The target is Immunity protein 35 from Kibdelosporangium.

Target sequence: MSDINAQVAEQAPRLFATVVTTGSGETTIIGWGMEFEDSAYMVTADGRNQYFLAEAENALMYIRSGPDVTPDLVFLDSRD

Starting antibody Fv, with each chain numbered sequentially: VH: EVQLLESGGGLVQPGGSLRLSCAASGFTLSDYRMSWVRQAPGKGLEWVSAISGFWGKKYYADSVKGRFTISRDNSKNTLYLQMNSLRAEDTAVYYCAKHHAGLDYWGQGTLVTVSS VL: DIQMTQSPSSLSASVGDRVTITCRASQSTNYPLNWYQQKPGKAPKLLIYAIRHLRSGVPSRFSGSGSGTDFTLTISSLQPEDFATYYCQQTDRSRRITFGQGTKVEIK

Backbone model:
Amino acid sequence: MSDINAQVAEQAPRLFATVVTTGSGETTIIGWGMEFEDSAYMVTADGRNQYFLAEAENALMYIRSGPDVTPDLVFLDSRD
Amino acid sequence: EVQLLESGGGLVQPGGSLRLSCAASGFTLSDYRMSWVRQAPGKGLEWVSAISGFWGKKYYADSVKGRFTISRDNSKNTLYLQMNSLRAEDTAVYYCAKHHAGLDYWGQGTLVTVSS
Amino acid sequence: DIQMTQSPSSLSASVGDRVTITCRASQSTNYPLNWYQQKPGKAPKLLIYAIRHLRSGVPSRFSGSGSGTDFTLTISSLQPEDFATYYCQQTDRSRRITFGQGTKVEIK
């Protein structure tokens, strides 16, 4: 129980990415983020923009998209 | 394929209790926010309650707070709504819905009728 | 809580007409605004998420726009299968969800 690595892993935020998919089916990662219980944080893949968010889903409001580009949110892990 | 199947609706007297179930398949229920949304006959949609996926936090509309309890059993991949102290205005079709960029999948609903 | 007000409450239009439904929130949030379609006797379906993005399989005649507290769903050329009730939906900062009262679209 005193294993610090296990304690840190249990408290880790949920990792996510924001992606866009073009009409041709090509998918590009736009940002990487982490979601905590009551907040989330995302950095664009180029490192130039940072967002403080209420939760990961809100990142969809800040992803630039065009008429042929569909944004989505992808979580990297599952609890069960 | 994602499916949601509600059950447990029926006729109940005012002041009574009822438990609704929503069996989920095609996804892990604890990975997504889940909501109960109701619709009284001939009326619009009213959100009732939600449970967050990863953290398990519970949220309630003011109209049901203190009377309804949302819960889940992850081993059965099933969402529940315990409804106590039922009132006539709780009469509605109750839907469970999965949240991912909006409420992207809905069940077909289960009818709850609160009547003397 | 956020109050969501849709206009109009109902409308009648002919096939081929441009239909515009508006949704006003009592306060802005940073949460996505979503639109749903519901046909009689059926569960609602997600149509548009995050103001303007069509869910897969939704016809391109549907579009969404808006910002802040004012949002619009547009059907560019109304079809017979678009006879339905439409709802907007927002989440407040306390993570409570609110739907608009609905807009019933009838084909005349």
């Amino acid at each position: 129980m005193s294993d610090i690595n296990a304690q840190v892993a249990e408290q880790a935020p949920r990792l996510f990415a924001t992606v866009v998919t073009t009409g041709s089916g090509e998918t590009t990662i736009i940002g990487w983020g982490m979601e905590f219980e009551d907040s989330a944080y995302m950095v664009t893949a180029d490192g130039r923009n940072q967002y403080f968010l209420a939760e990961a889903e809100n990142a969809l409001m800040y992803i630039r998209s065009g008429p042929d580009v569909t944004p989505d949110l992808v979580f990297l892990d599952s609890r069960d | 394929e994602v499916q949601l199947l509600e059950s447990g609706g029926g006729l109940v007297q005012p002041g009574g209790s009822l438990r609704l179930s929503c069996a989920a398949s095609g996804f892990t229920l604890s990975d997504y926010r889940m909501s109960w949304v109701r619709q009284a006959p001939g009326k619009g949609l009213e959100w009732v309650s939600a449970i967050s996926g990863f953290w398990g936090k519970k949220y309630y509309a003011d109209s049901v707070k203190g009377r309804f309890t949302i819960s889940r059993d992850n081993s059965k991949n099933t969402l529940y709504l315990q409804m106590n102290s039922l009132r006539a205005e709780d009469t509605a079709v109750y839907y469970c819905a999965k949240h991912h960029a909006g409420l992207d999948y809905w069940g077909q609903g289960t009818l709850v009728t609160v009547s003397s | 809580d956020i109050q969501m007000t849709q206009s109009p409450s109902s409308l009648s239009a002919s096939v081929g007409d441009r239909v515009t439904i508006t949704c006003r929130a009592s306060q802005s949030t940073n949460y996505p605004l979503n639109w749903y379609q519901q046909k009689p006797g059926k569960a609602p379906k997600l149509l548009i998420y995050a103001i303007r993005h069509l869910r897969s399989g939704v016809p391109s005649r549907f579009s969404g726009s808006g910002s802040g507290t004012d949002f619009t769903l547009t059907i560019s050329s109304l079809q017979p299968e678009d006879f339905a009730t439409y709802y907007c939906q927002q989440t407040d900062r306390s993570r409570r969800i609110t739907f608009g009262q609905g807009t019933k679209v009838e084909i005349k």

All structures and binding outcomes here are computational predictions, and none has been measured in an experiment.

## Mutant 1: VH 31 and VL 31

Q: VH D31 in CDR-H1 forms a salt bridge with target R14 and a hydrogen bond with S78. VL Y31 in CDR-L1 lies against target A54, E55 and N58, hydrogen-bonding to E55. What follows from D to Y at VH position 31 with Y to M at VL position 31?

A: The pair is predicted to be neutral, so the starting design remains the reference. The new tyrosine rests on target R14 and hydrogen-bonds to D77, while the methionine retains A54 and N58. New contacts may offset the lost polar ones.

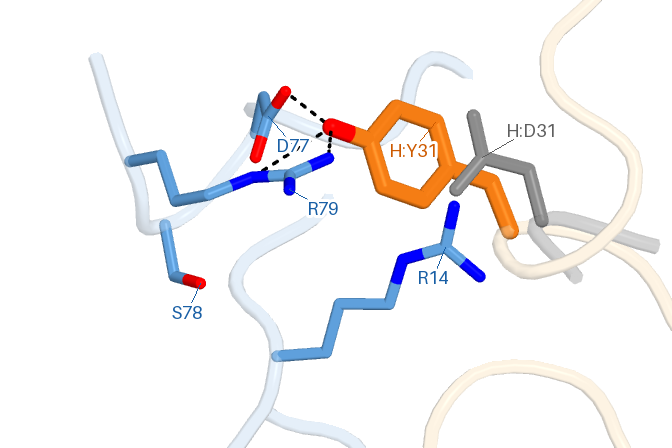
D to Y at VH position 31 is shown near target R14, D77 and S78, with the old side chain gray, the new one orange and target residues blue. These views use one predicted model apiece and draw its polar contacts as dashes; the text goes by what most predictions agree on, which may be fewer bonds.

## Mutant 2: VH 54

Q: VH F54 in CDR-H2 leans on target R14 and R79. Does adding a hydroxyl, by F to Y at position 54, matter?

A: The modelled interface holds steady, and the edit is dropped. Tyrosine loses a backbone hydrogen bond to R79 but covers the same arginines, so its hydroxyl seems to add little.

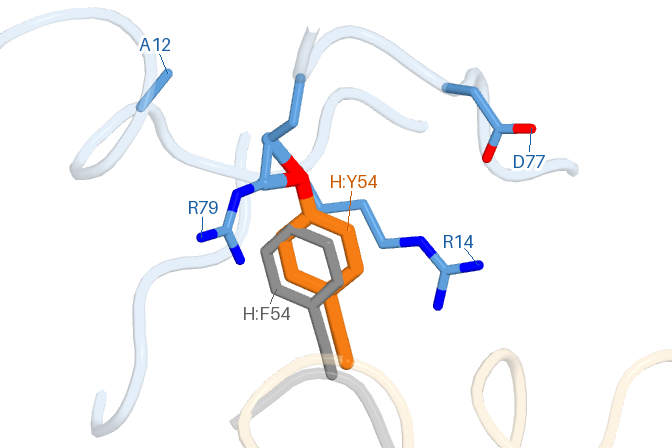
F to Y at VH position 54 appears beside target R14 and R79.

## Mutant 3: VL 49

Q: Framework residue VL Y49 touches target L60 and hydrogen-bonds to the backbone of P71. What does Y to N at position 49 do?

A: It is predicted to be neutral and is not kept. Asparagine hardly reaches L60, but VL H53 gains hydrogen bonds to the target backbone at L60 and I63, perhaps compensating.

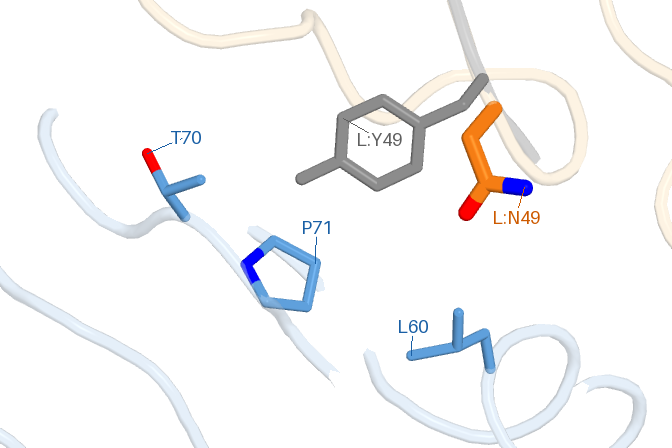
Y to N at VL position 49 is drawn with target L60 and P71.

## Mutant 4: VH 99 and VL 53

Q: VH H99 in CDR-H3 hydrogen-bonds to target E57, and VL H53 in CDR-L2 rests on target P71. How does H to R at VH position 99 fare alongside H to F at VL position 53?

A: The modelled interface improves, and both edits enter the reference. The arginine forms salt bridges with target E55 and E57. The phenylalanine contacts target I63 and P71, and neighbouring VL R52 gains a hydrogen bond to the I63 backbone. A long cation plausibly suits the acidic patch and a nonpolar ring the hydrophobic one, though neither edit can be credited alone.

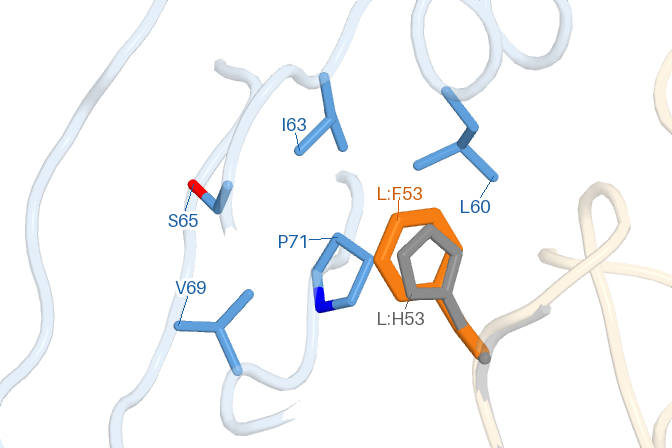
H to F at VL position 53 is shown among target L60, I63 and P71.

## Mutant 5: VL 49 and VL 52

Q: VL Y49 hydrogen-bonds to the target backbone at P71, as VL R52 in CDR-L2 does at I63. What comes of Y to V at position 49 with R to H at position 52?

A: The prediction is neutral, and the reference stands. Valine only grazes target L60 and P71, but histidine meets P67, and VL F53 adds contacts with target P67 and V69. This packing may balance the lost bonds.

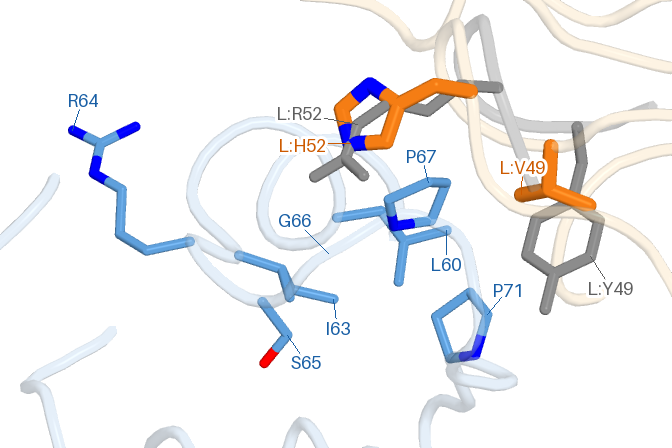
Y to V at VL position 49 and R to H at VL position 52 appear with target L60, I63, P67 and P71.

## Mutant 6: VL 95

Q: VL R95 in CDR-L3 forms salt bridges with target D38 and E55 and hydrogen-bonds to the backbone at E37, D38 and A54. What is the effect of R to K at position 95?

A: The modelled interface is about as good as before, and arginine stays. Lysine loses the salt bridges but keeps backbone bonds at D38 and A54, which may be sufficient.

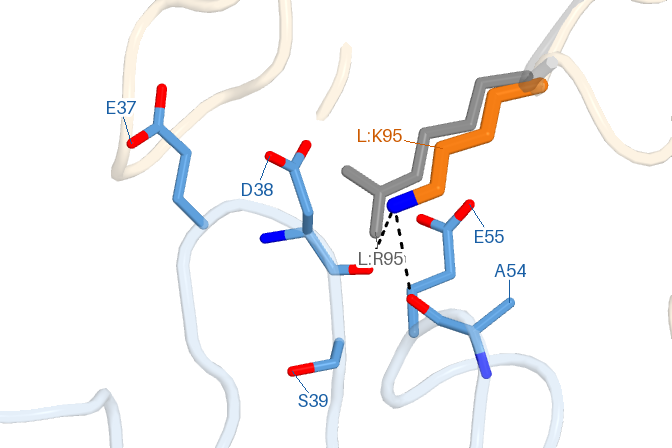
R to K at VL position 95 is shown with target E37, D38, A54 and E55.

## Mutant 7: VL 31

Q: The ring of VL Y31 spans target A54, E55 and N58. What happens with Y to N at position 31?

A: This edit is predicted to be neutral and is left behind. Asparagine hydrogen-bonds to target N58, which VL P32 now also touches. The large ring appears dispensable in this setting.

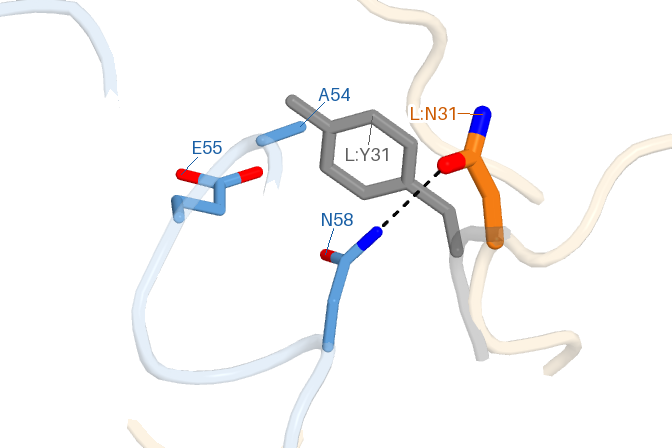
Y to N at VL position 31 is drawn beside target A54, E55 and N58.

## Mutant 8: VH 30

Q: VH S30 in CDR-H1 has no consistent contact with the target. What does S to Y at position 30 bring?

A: The predicted effect is neutral, so serine remains. Tyrosine reaches target R79, while VL R95 loses its bond to the backbone of target D38. An added contact need not be a net gain.

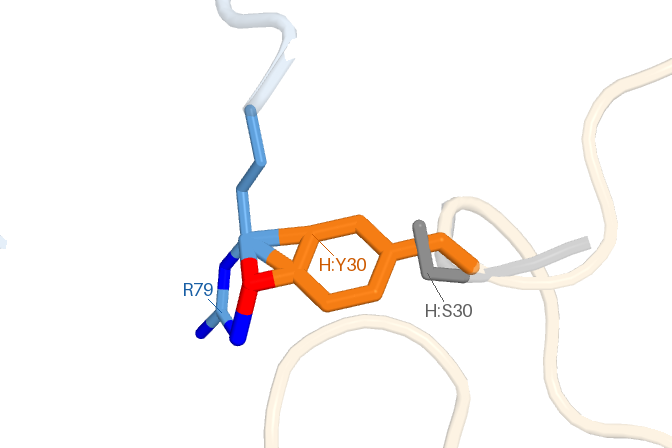
S to Y at VH position 30 appears with target R79.

## Mutant 9: VL 32 and VL 33

Q: In CDR-L1, VL P32 sits against target E57 and M61, while VL L33 makes no lasting target contact. How does the design take P to V at position 32 with L to A at position 33?

A: The modelled interface deteriorates sharply, and both edits are discarded. Valine retains only M61. VL N30 loses its backbone hydrogen bond to target N58, and VL Y31 lets go of target E55. Proline's rigidity, leucine's bulk or both probably hold the loop in shape.

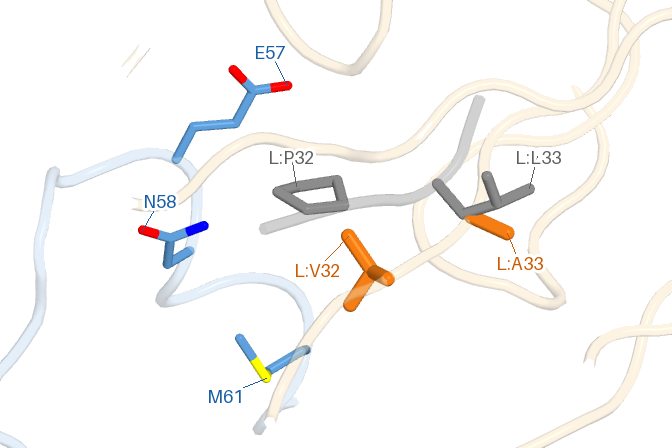
P to V at VL position 32 and L to A at VL position 33 are shown with target E57, N58 and M61.

## Mutant 10: VH 101

Q: VH A101 in CDR-H3 just brushes target E57 and L60. What follows from A to L at position 101?

A: The edit is predicted to be beneficial and joins the reference. Leucine settles against target L60, D72 and L73. It likely fills a largely nonpolar space that alanine leaves open, outweighing the loss of some polar contacts by VH H100 and VL R95.

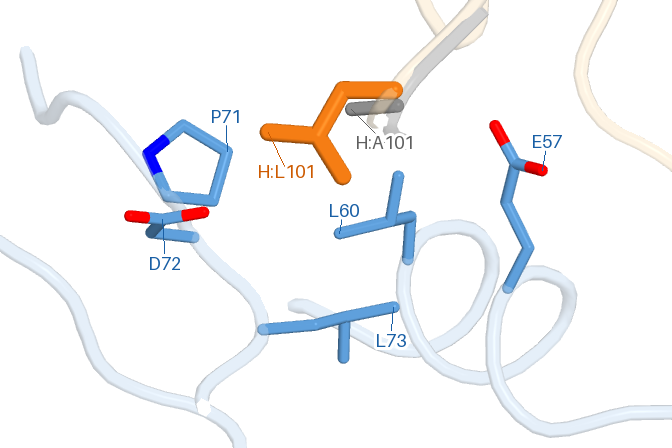
A to L at VH position 101 is drawn among target E57, L60, D72 and L73.

## Mutant 11: VH 54

Q: VH F54 still lies against target R14 and R79. What does removing its ring, by F to S at position 54, do?

A: The predicted outcome is neutral, leaving the reference unchanged. Serine makes only glancing contact with R14, which suggests that the ring contributes little.

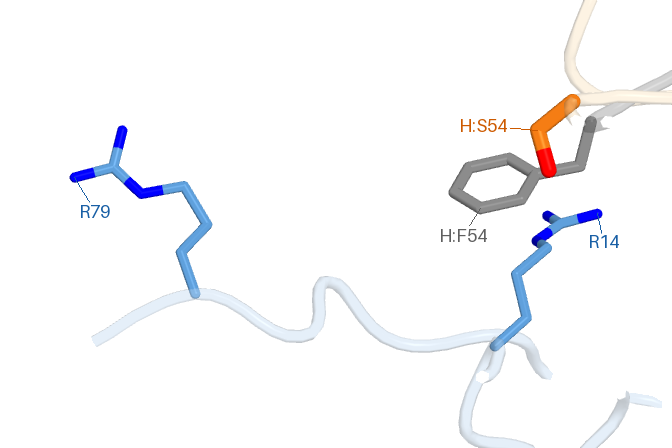
F to S at VH position 54 appears near target R14 and R79.

## Mutant 12: VL 95

Q: With VH L101 in place, VL R95 has a salt bridge to target E55 and bonds to the backbone at E37 and A54. How does R to K at position 95 fare now?

A: Again it is predicted to be neutral and is not adopted. Lysine bonds to the target backbone at D38 and A54, apparently an adequate substitute.

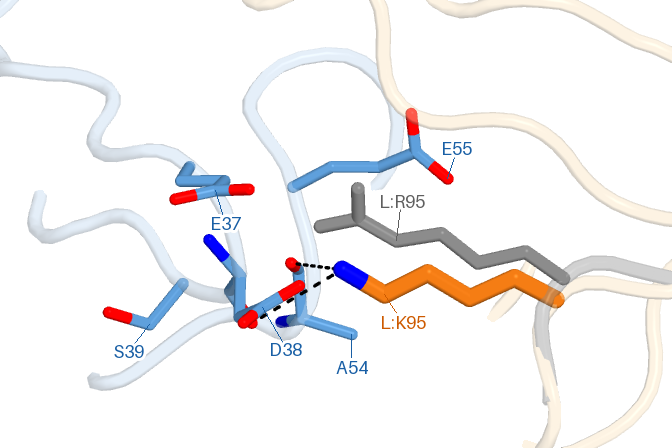
R to K at VL position 95 is drawn near target E37, D38, A54 and E55.

## Mutant 13: VH 101 and VL 30

Q: VH L101 contacts target L60, D72 and L73, and the backbone of VL N30 in CDR-L1 hydrogen-bonds to target N58. What results from L to Q at VH position 101 with N to F at VL position 30?

A: The pair is predicted to be strongly deleterious and is dropped. Glutamine hydrogen-bonds to target D72 and the P71 backbone but loses L73, while phenylalanine preserves the backbone bond to N58. Burying a polar amide may cost more than its bonds repay, although the VL edit could also be responsible.

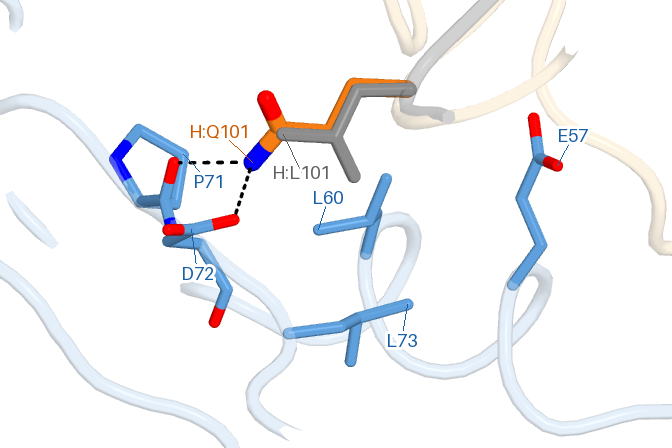
L to Q at VH position 101 is shown with target L60, P71, D72 and L73.

## Mutant 14: VH 55 and VH 101

Q: VH W55 in CDR-H2 covers target E35, F36 and E37, and VH L101 lies against target L60, D72 and L73. What about W to K at position 55 with L to E at position 101?

A: The modelled interface deteriorates, so the reference stays. Lysine keeps E37 and bonds to the backbone of target E10, but leaves E35 and F36. Glutamate makes hydrogen bonds yet brings its negative charge near target D72, and VH R99 loses its salt bridge to target E57. Repulsion and lost aromatic packing are both plausible causes.

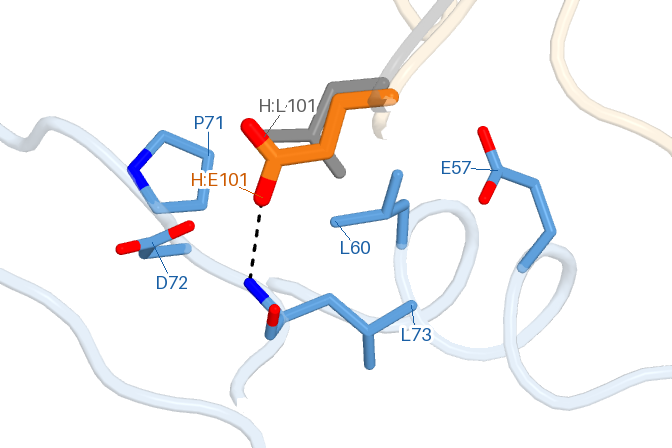
L to E at VH position 101 appears among target E57, L60, D72 and L73.

## Mutant 15: VH 99 and VL 49

Q: VH R99 pairs with target E55 and E57, while VL Y49 contacts target L60 and P71. What comes of R to N at VH position 99 with Y to D at VL position 49?

A: The prediction is strongly deleterious, and neither edit is kept. Asparagine offers only a hydrogen bond to E57. Aspartate trades the tyrosine's contacts for a salt bridge with target R64, and VH H100 and VH L101 lose some packing. Since other edits at VL 49 are tolerated, losing the arginine is the likelier cause, but the aspartate is not tested alone.

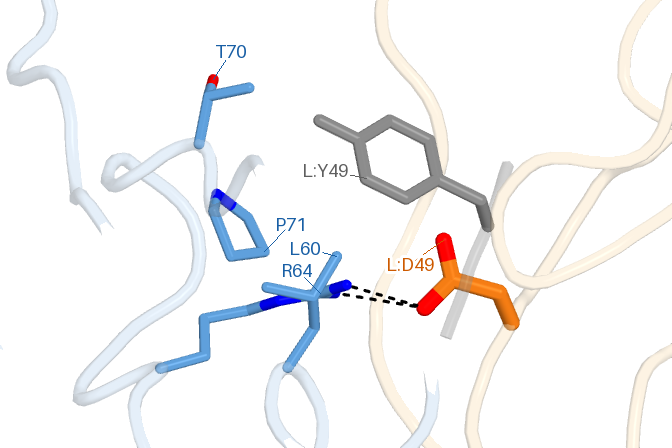
Y to D at VL position 49 is drawn with target L60, R64 and P71.

## Mutant 16: VL 31

Q: VL Y31 still touches target A54, E55 and N58. What does Y to N at position 31 do with VH L101 present?

A: The modelled interface neither improves nor deteriorates, and tyrosine remains. Asparagine again hydrogen-bonds to target N58, and small shifts elsewhere, such as VH L101 meeting target E57, may help compensate.

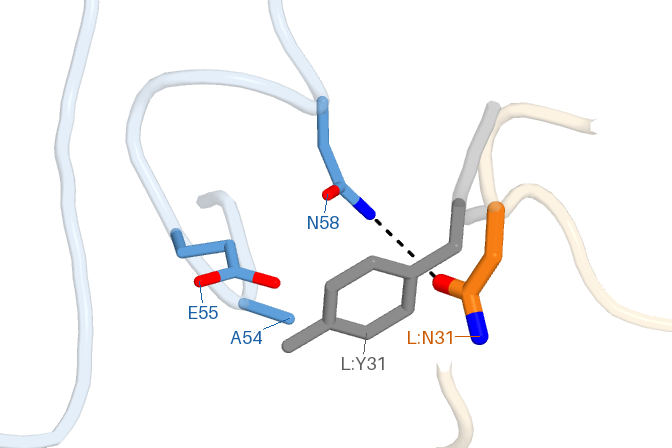
Y to N at VL position 31 appears with target A54, E55 and N58.

## Mutant 17: VH 54 and VL 95

Q: VH F54 contacts target R14 and R79, and VL R95 engages target E37, D38, A54 and E55. What happens when F to Y at VH position 54 accompanies R to K at VL position 95?

A: Together, as separately, they are predicted to be neutral and are not carried forward. Tyrosine keeps the ring contacts and lysine bonds to the target backbone at D38 and A54, so each seems to do enough of the old job.

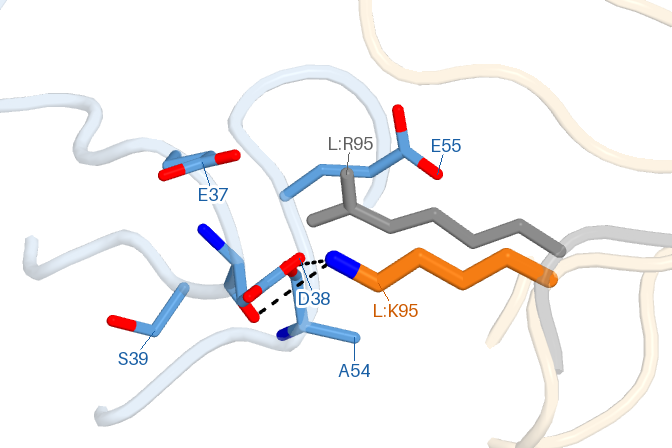
R to K at VL position 95 is shown beside target D38, A54 and E55.

## Mutant 18: VL 31 and VL 95

Q: VL Y31 and VL R95 both contact target A54 and E55. How does Y to K at position 31 fare with R to Y at position 95?

A: The pair is predicted to be deleterious and is set aside. Both new side chains scarcely reach the target, and backbone hydrogen bonds from VH G102 to target E57 and from VL N30 to target N58 disappear. The tolerated replacements at these positions all retain some firm contact, so releasing both at once may be the problem.

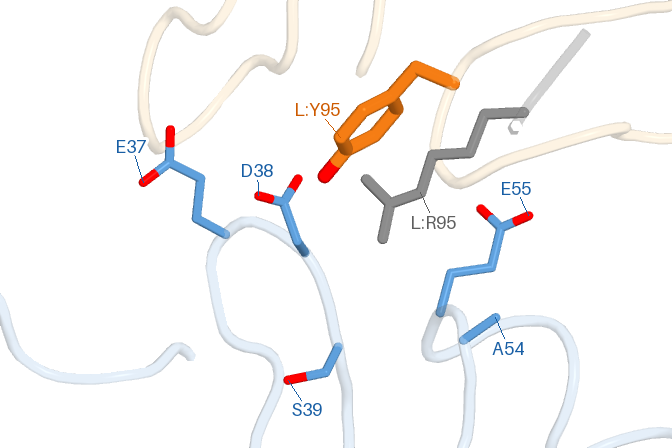
R to Y at VL position 95 is drawn with target E37, D38, A54 and E55.

## What the predictions favor

The best design is mutant 10, which carries H to R at VH position 99, A to L at VH position 101 and H to F at VL position 53. It is predicted to be far better than the start, with moderate confidence in the modelled interface.

Final design: VH: EVQLLESGGGLVQPGGSLRLSCAASGFTLSDYRMSWVRQAPGKGLEWVSAISGFWGKKYYADSVKGRFTISRDNSKNTLYLQMNSLRAEDTAVYYCAKRHLGLDYWGQGTLVTVSS VL: DIQMTQSPSSLSASVGDRVTITCRASQSTNYPLNWYQQKPGKAPKLLIYAIRFLRSGVPSRFSGSGSGTDFTLTISSLQPEDFATYYCQQTDRSRRITFGQGTKVEIK

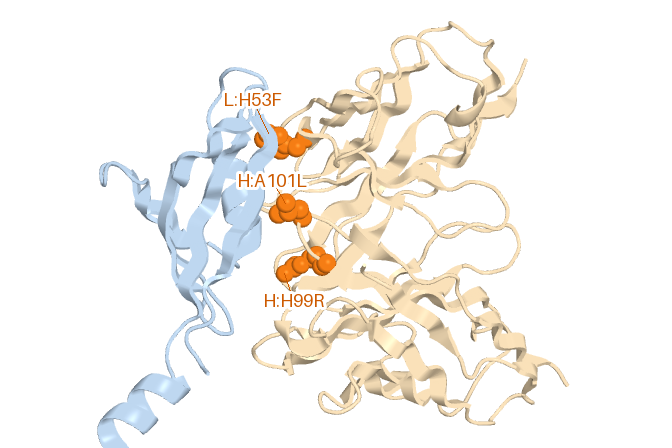
The whole final complex is shown with the target pale blue, the binder pale orange and side chains that differ from the start as orange spheres.

The predictions favor a long cation at VH 99, facing target E55 and E57, together with a nonpolar ring at VL 53 against target I63 and P71. The clearest single gain is leucine at VH 101, against target L60, D72 and L73. They also favor keeping VL P32 and VL L33, the aromatic VH W55, and arginine or lysine at VL 95 to bond to the target backbone. VH 54, VL 31 and VL 49 each tolerate some smaller side chains.

The changes to avoid all come from paired edits, so individual blame is uncertain. The predictions disfavor polar or acidic residues at VH 101, losing the charge at VH 99 while adding an acid at VL 49, disturbing the likely supports of CDR-L1, and giving up the contacts of VL 31 and VL 95 together.